# Mutating a minibinder against a PD-(D/E)XK nuclease family protein

The target was a PD-(D/E)XK nuclease family protein from Burkholderiales, possibly just one domain of it. Its site combined a helix with neighbouring strands and loops. The binder had 67 residues and approached with its own helix and strands.

Target sequence: MHAVDKTAVIAQLQAFFEWLQQRWPGSTIRVEVPVEANRPDGARLRGRIDMLLDTPDGWVLLDYKSHPGGSRHDDALAREHGPQLSAYARAIEQCTGRAVKERWLYLPVSGRALQLQSAA

Starting binder: MIKLFITKSLLKKKFKDSKIEEKEIKKGKSIFIFEDGDTIDINFNKKTGKITIYVLEDGKLKKFIIN

Modelled complex:
């Protein structure tokens, strides 16, 4: 195989938009949302949220990752990226006064979405 | 508009290692041309908000709609 399957990529993109509509109907999508806040260790957080959904029940934060792996890597992905997304969520909650209900990683290479769970 | 931005952004990320040429024919109409001659033709309809994508791959044309 010497060519990227363009048709499959577009089909996957179509499915992604359908999933957003079905999972969070009526939501408004915001992209490339800048975030800035102080971390607990005194360092300053500066970043950009790839996608922020404004839903009736709160914010949904979704970040894209290029990771090509399948579901066996989900725990490692959650450990690696969870802290940053939690920090983004706290910054959004502080700035807006609205809760972040859900945090997700979208993996466009494999076409999968992984919901991050709160650490108890 | 937002969906068009997301569509192009994700395409560029997915194909970042490929040699591609983007030609913007007019506002809301872009064609991505691949080194092997394949194309992805993206059309945004301002009145409906619908994105229509034509993929020409290996001589086969397929149509996709994103609402």
């Amino acid at each position: 195989m010497h060519a990227v399957d363009k048709t499959a990529v577009i089909a996957q993109l179509q499915a992604f938009f359908e999933w957003l509509q079905q999972r969070w109907p009526g939501s408004t999508i915001r992209v490339e949302v800048p975030v800035e806040a102080n971390r607990p260790d005194g360092a300053r957080l500066r970043g950009r949220i790839d996608m922020l959904l404004d839903t009736p029940d709160g914010w949904v934060l979704l970040d894209y990752k290029s990771h090509p792996g399948g579901s066996r890597h989900d725990d490692a992905l959650a450990r690696e990226h969870g802290p940053q997304l939690s920090a983004y969520a706290r910054a959004i909650e502080q700035c807006t006064g609205r809760a972040v209900k859900e945090r997700w990683l979208y993996l466009p290479v494999s076409g999968r979405a992984l919901q991050l769970q709160s650490a108890a | 508009m937002i969906k068009l931005f997301i569509t192009k952004s994700l395409l560029k990320k997915k194909f970042k290692d490929s040699k591609i040429e983007e030609k913007e024919i007019k506002k809301g109409k872009s064609i991505f041309i691949f080194e092997d001659g394949d194309t992805i033709d993206i059309n945004f309809n301002k009145k409906t908000g619908k994105i229509t994508i034509y993929v020409l791959e290996d001589g086969k044309l397929k149509k996709f709609i994103i609402n």

All structures and binding effects here came from computation, not experiment. Each mutant was built on and compared with the template, meaning the best design so far.

## Isoleucine in place of Leu10, arginine in place of Ile40

The binder's helical Leu10 lay against the target's Leu13, Phe16 and Tyr64, while Ile40, on a strand, met the target's Lys6 and Ile10. The mutant ranked far worse and gave no reliable model of the complex. A positive arginine beside that lysine may have been unwelcome, though the mutations were not separated.

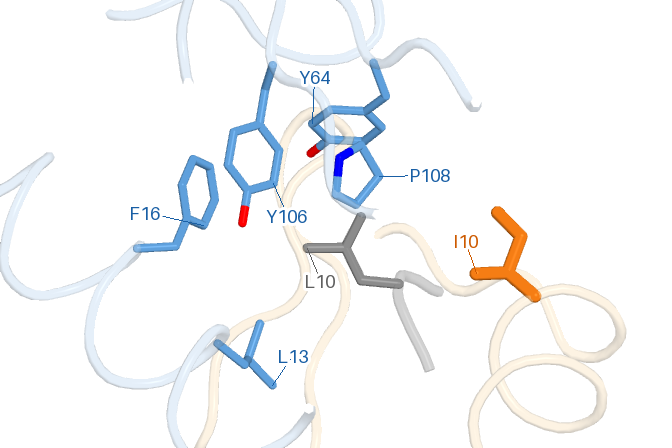
Isoleucine in place of Leu10, overlaid on the template's pose near the target's Leu13, Phe16 and Tyr64, with the old side chain gray, the new one orange and target residues blue. In every panel, a dashed line is a polar contact in that particular model; a bond that most other predictions lack is treated as absent in the text.

## Isoleucine in place of Leu10, lysine in place of Phe34

The same helix mutation came with one at the binder's Phe34, which rested on the target's Lys6. This pair was predicted to be damaging. The isoleucine kept leucine's partners and added the target's Tyr106 and Pro108. The new lysine made no lasting contact, however, and the binder's Asp36 lost its salt bridge to Lys6, suggesting trouble on the strand side.

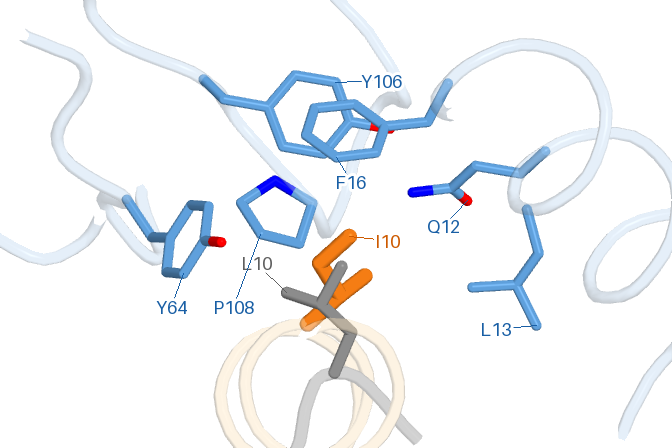
Isoleucine in place of Leu10, among the target's Leu13, Phe16, Tyr64, Tyr106 and Pro108.

## Tryptophan in place of Phe34

Here only the binder's ring against target Lys6 changed. The result was far inferior by the score, with no dependable binding pose. Tryptophan is also aromatic, but its larger ring may not have fitted.

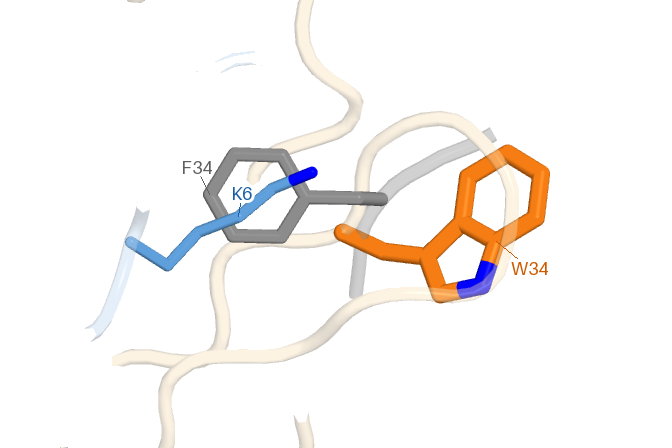
Tryptophan in place of Phe34, overlaid on the template's pose beside the target's Lys6.

## Asparagine in place of Phe5

Phe5, in the binder's helix, covered the target's Val31 and Glu32. The mutation was predicted to be severely damaging, and the complex could not be modelled with confidence. Asparagine is polar and a poor helix former, so it may have unsettled the helix itself.

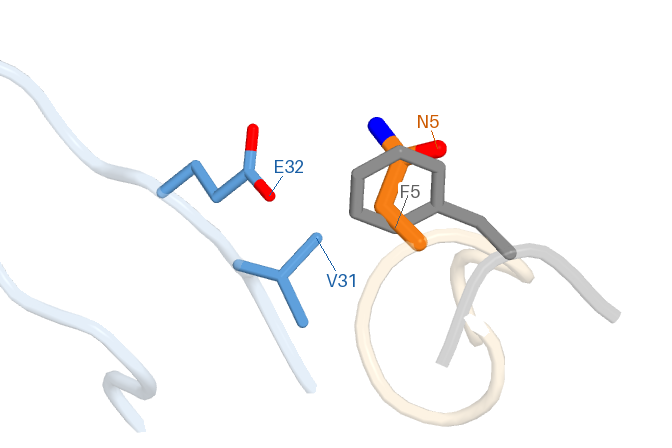
Asparagine in place of Phe5, with the target's Val31 and Glu32.

## Threonine in place of Ile6, methionine in place of Lys14

The binder's Ile6 nestled among the target's Phe17, Ile29, Val31 and Met51. Its Lys14 touched target Val9 and hydrogen-bonded to the backbone of Val109. This mutant ranked far worse. Threonine reached only the target's Val31 and Glu32, while methionine met Tyr106 and Pro108. Putting a small polar residue into a hydrophobic cluster seemed the likelier cost.

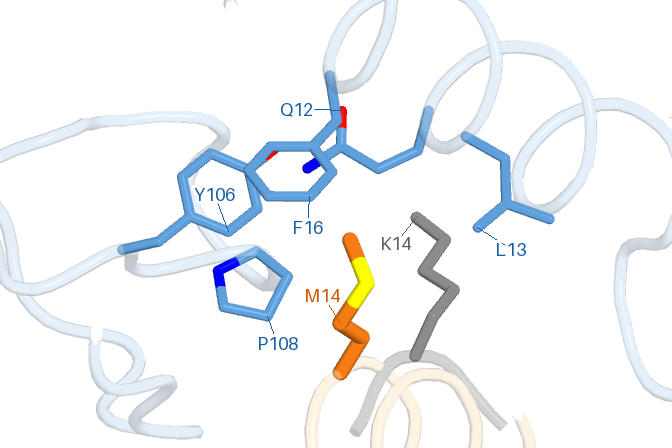
Methionine in place of Lys14, with the old binder overlaid on the new pose, near the target's Tyr106 and Pro108.

## Glutamate in place of Ile2, isoleucine in place of Thr7

In the binder's helix, Ile2 contacted the target's Ile29 and Val31, and Thr7 contacted Leu13. The pair was predicted to be advantageous and became the template. Glutamate kept both of its predecessor's partners, and the new isoleucine settled against target Phe17. A greasier side chain plausibly suited that ring, although either mutation could have supplied the gain.

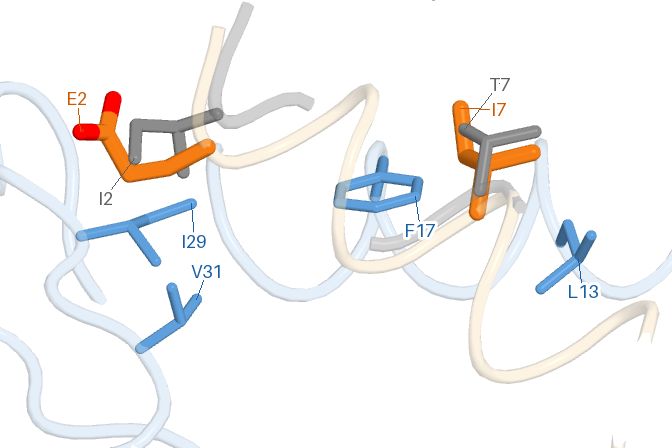
Glutamate in place of Ile2 and isoleucine in place of Thr7, with the target's Leu13, Phe17, Ile29 and Val31.

## Glutamine in place of Lys13, arginine in place of Glu57

The binder's Lys13 only grazed the target's Tyr64 and Ser66. Its Glu57 leaned on target Lys6 and hydrogen-bonded to Thr7 and the backbone of both. The mutant ranked about level, so the template stayed. Glutamine remained peripheral, while arginine exchanged the hydrogen bonds for a salt bridge to target Asp5, perhaps an even trade.

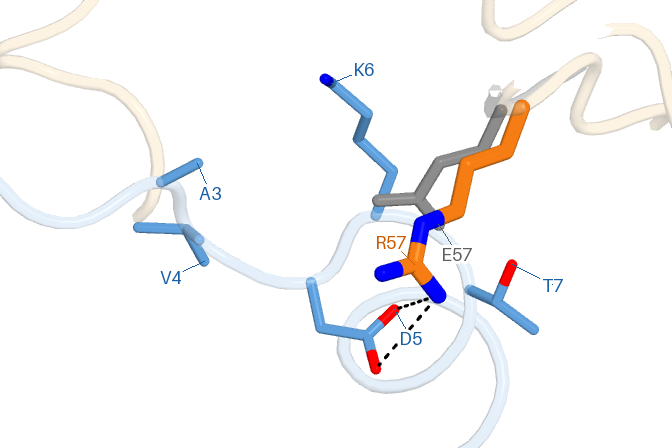
Arginine in place of Glu57, near the target's Asp5, Lys6 and Thr7.

## Alanine in place of Lys3, glutamate in place of Asp38

The binder's Lys3 lay across the target's Phe17 and Ile29, and its Asp38 formed a salt bridge with target Lys6. By the score, this mutant was inferior. Glutamate preserved the bridge, but alanine reached only Phe17. Lysine's long hydrocarbon stem may have provided useful cover, though the longer acid could also have cost something.

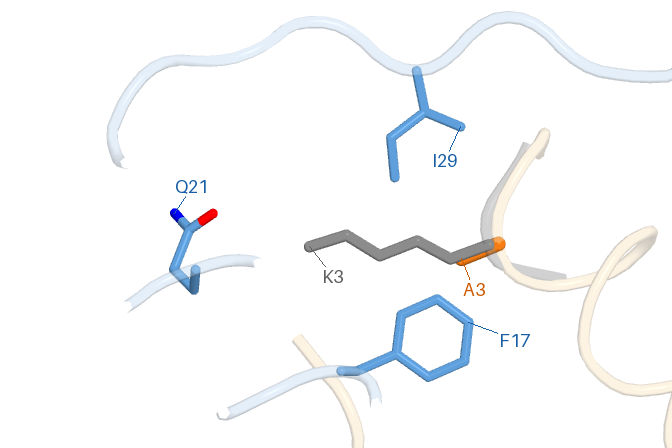
Alanine in place of Lys3, with the target's Phe17, Gln21 and Ile29.

## Isoleucine in place of Leu10, lysine in place of Phe34, on the updated template

The binder's Leu10 now touched the target's Leu13, Tyr64 and Pro108, and Phe34 still met Lys6. The pair ranked worse here too. Isoleucine added target Phe16 and Tyr106, while lysine again found no steady partner. A positive charge was probably a poor substitute for a ring beside Lys6.

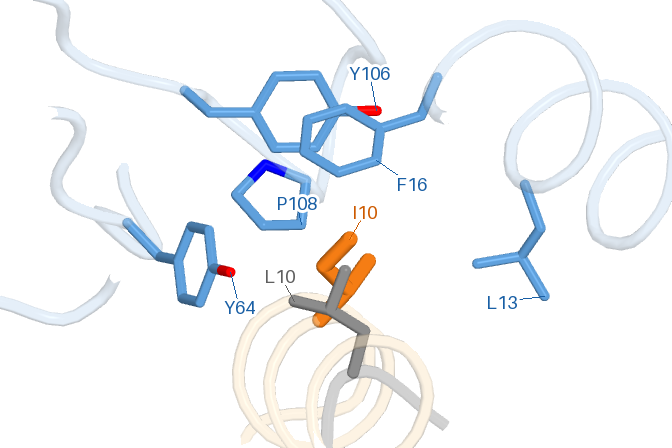
Isoleucine in place of Leu10, surrounded by the target's Leu13, Phe16, Tyr64, Tyr106 and Pro108.

## Valine in place of Ile53, histidine in place of Ile66

On the binder's strands, Ile53 touched the target's Ile10, and Ile66 touched Gln14 and Phe17. Together the mutations were predicted to be tolerated, without displacing the template. Valine fell short of the target, and histidine kept only Phe17. Fresh contacts along the binder's helix may have offset those losses.

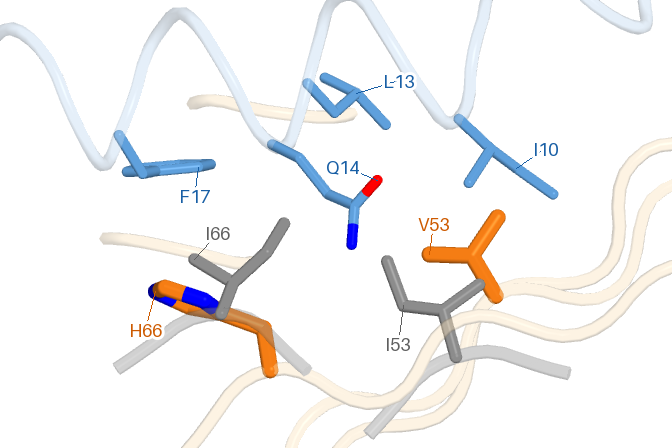
Histidine in place of Ile66 and valine in place of Ile53, with the target's Ile10, Gln14 and Phe17.

## Glutamine in place of Phe15

The binder's Phe15 sat against the target's Lys6 and Val9. The ranking hardly moved, and the mutation was not kept. Glutamine touched target Val4 instead, and the binder's Lys14 gained a hydrogen bond to target Gln12. The ring was apparently dispensable.

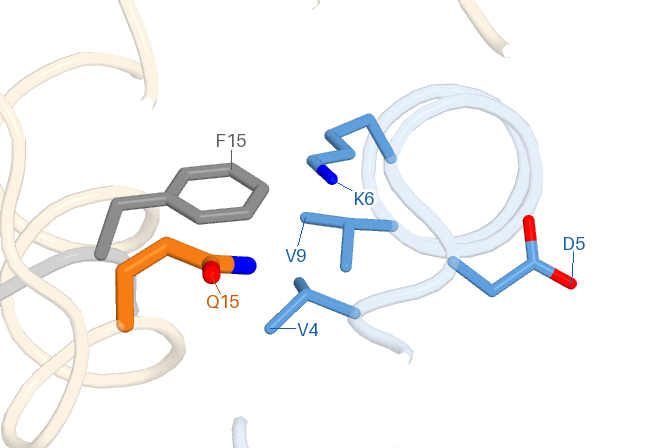
Glutamine in place of Phe15, near the target's Val4, Lys6 and Val9.

## Isoleucine in place of Leu10, lysine in place of Glu57

The binder's Leu10 contacted the target's Leu13, Tyr64 and Pro108, while Glu57 hydrogen-bonded to the start of the target's helix. This combination was predicted to be neutral and was set aside. Isoleucine swapped Tyr64 for Tyr106, and lysine paired with target Asp5. Isoleucine therefore looked acceptable, pointing to its earlier companions at binder positions 34 and 40 as the likelier liabilities.

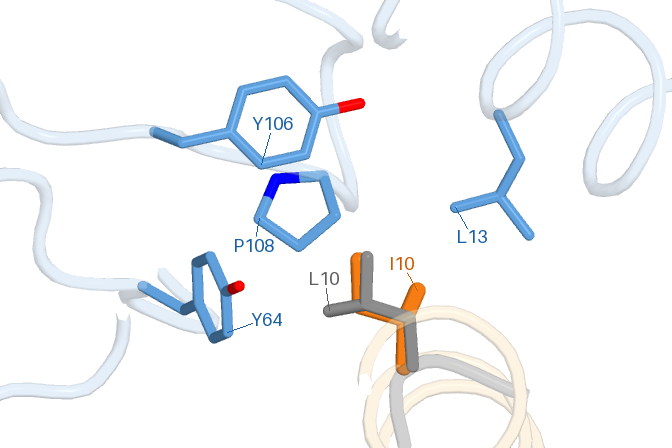
Isoleucine in place of Leu10, with the target's Leu13, Tyr64, Tyr106 and Pro108.

## Glutamate in place of Asp58

Asp58, in a binder loop, had no regular contact with the target. The mutant was neither superior nor inferior by the score, and the template stood. Glutamate found no stable partner either, consistent with a position outside the interface.

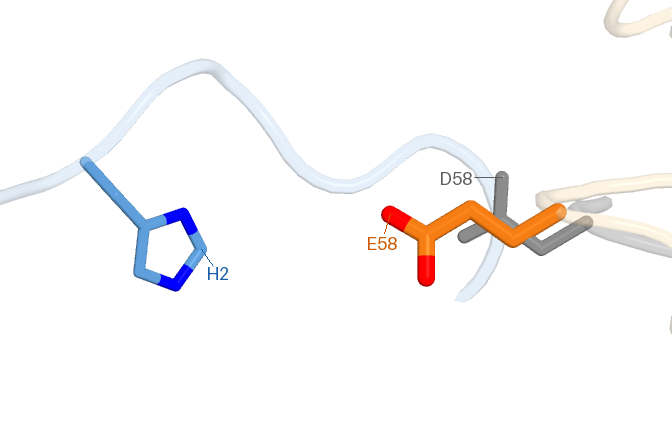
Glutamate in place of Asp58, with the target's His2.

## Isoleucine in place of Lys14

The binder's Lys14 rested on target Val9 and donated a hydrogen bond to the backbone of Val109. This mutant ranked better and took over as the template. Isoleucine gave up that bond but packed against the target's Val9, Pro108 and Val109. These nonpolar neighbours probably preferred a hydrophobic side chain to a charged one.

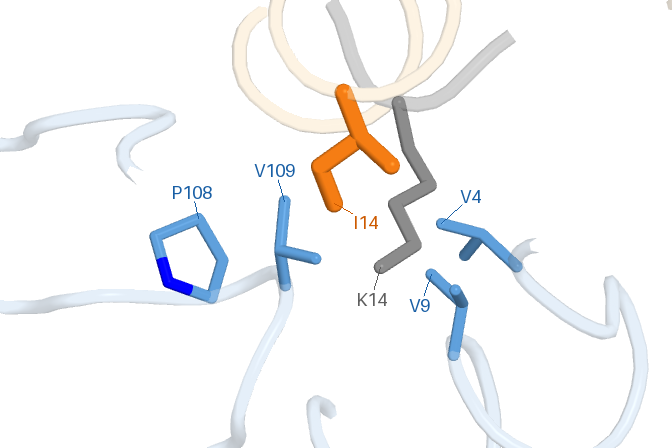
Isoleucine in place of Lys14, among the target's Val4, Val9, Pro108 and Val109.

## Methionine in place of Phe5, valine in place of Ile14

The binder's Phe5 still covered the target's Val31 and Glu32, and Ile14 met Val9, Pro108 and Val109. The mutant was superior by the score, so both mutations were carried forward. Methionine merely brushed Val31, and valine kept only Pro108, so their own contacts did not explain the gain.

The helix may have seated better overall: the binder's Glu2 gained a hydrogen bond to the backbone of target Ile29, and its Ser9 gained one to target Glu32. Methionine also favors helices, unlike the asparagine tried earlier.

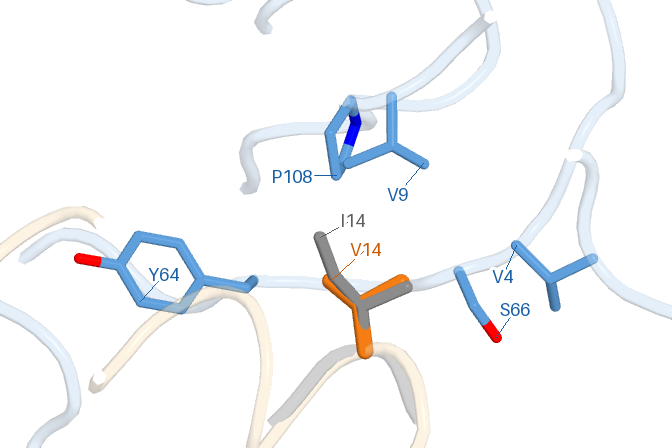
Valine in place of Ile14, with the old binder overlaid on the new pose, near the target's Val9 and Pro108.

## Threonine in place of Ile7, lysine in place of Phe34

The binder's Ile7 lay against the target's Leu13 and Phe17, and Phe34 against Lys6. The predicted damage was large, and the pose shifted. Threonine ended up by the target's Val31 and Glu32, hydrogen-bonding to the latter, while lysine had no persistent contact. Weakening hydrophobic packing on both helix and strand may have let the binder slide.

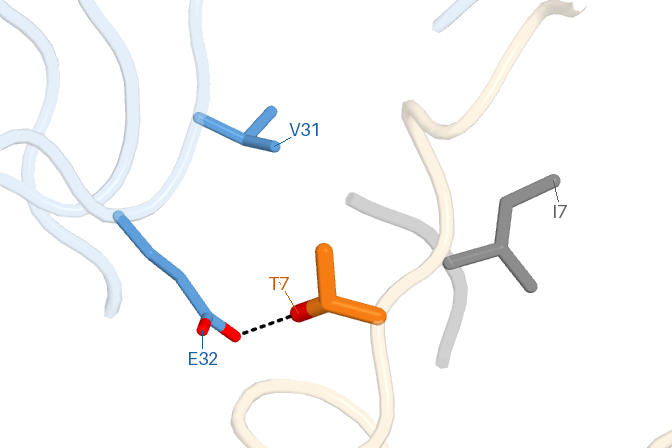
Threonine in place of Ile7, with the old binder overlaid on the new pose, beside the target's Val31 and Glu32.

## Valine in place of Phe64

On a binder strand, Phe64 spanned the target's Thr7, Ile10 and Ala11. The mutation was predicted to be tolerated but brought no clear gain, and was not adopted. Valine retained only Ile10, which may have been the contact that mattered.

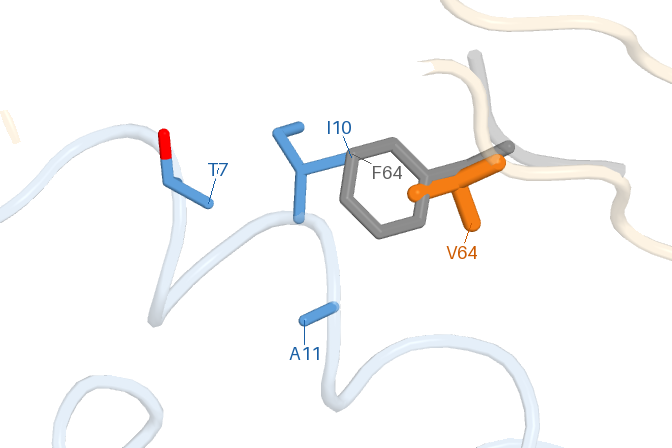
Valine in place of Phe64, with the target's Thr7, Ile10 and Ala11.

## What this target wants from a binder

The best design carried glutamate in place of Ile2, methionine in place of Phe5, isoleucine in place of Thr7 and valine in place of Lys14. It ranked far better than the start, and its interface was predicted with confidence.

Final binder: MEKLMIIKSLLKKVFKDSKIEEKEIKKGKSIFIFEDGDTIDINFNKKTGKITIYVLEDGKLKKFIIN

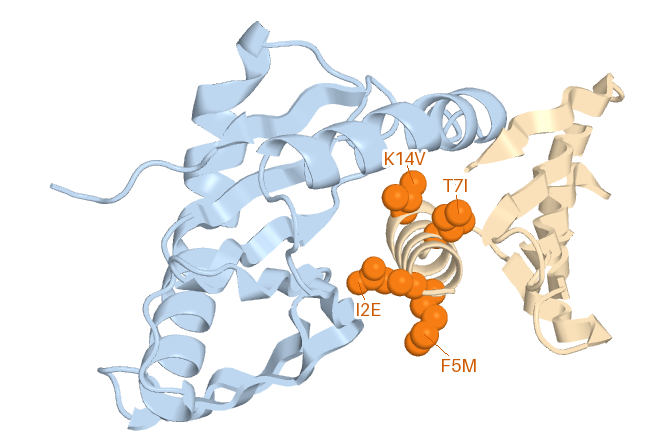
The final complex, with the target pale blue, the binder pale orange and side chains that differ from the start as orange spheres.

The predictions favored a hydrophobic face on the binder's helix. Ile6 filled the cluster around target Phe17 and Met51, and Ile7 covered target Leu13 and Phe17. Leucine or isoleucine at binder position 10, and isoleucine or valine at 14, suited the patch around target Pro108. Polar contacts bordered this face, from the binder's Glu2, Ser9 and Lys13, the last forming salt bridges with target Asp50 and Asp63 in the final model.

On the strand side, the models favored keeping the binder's Phe34, Asp36 and Asp38 around target Lys6, with Ile40 and Val55 against target Ile10. Binder positions 15, 53, 57, 58, 64 and 66 appeared more forgiving.

The clearest things to avoid, by prediction, were tryptophan at binder position 34 and asparagine at 5. Paired mutations also argued, less directly, against positive charges at 34 or 40, threonine at 6 or 7, and alanine at 3.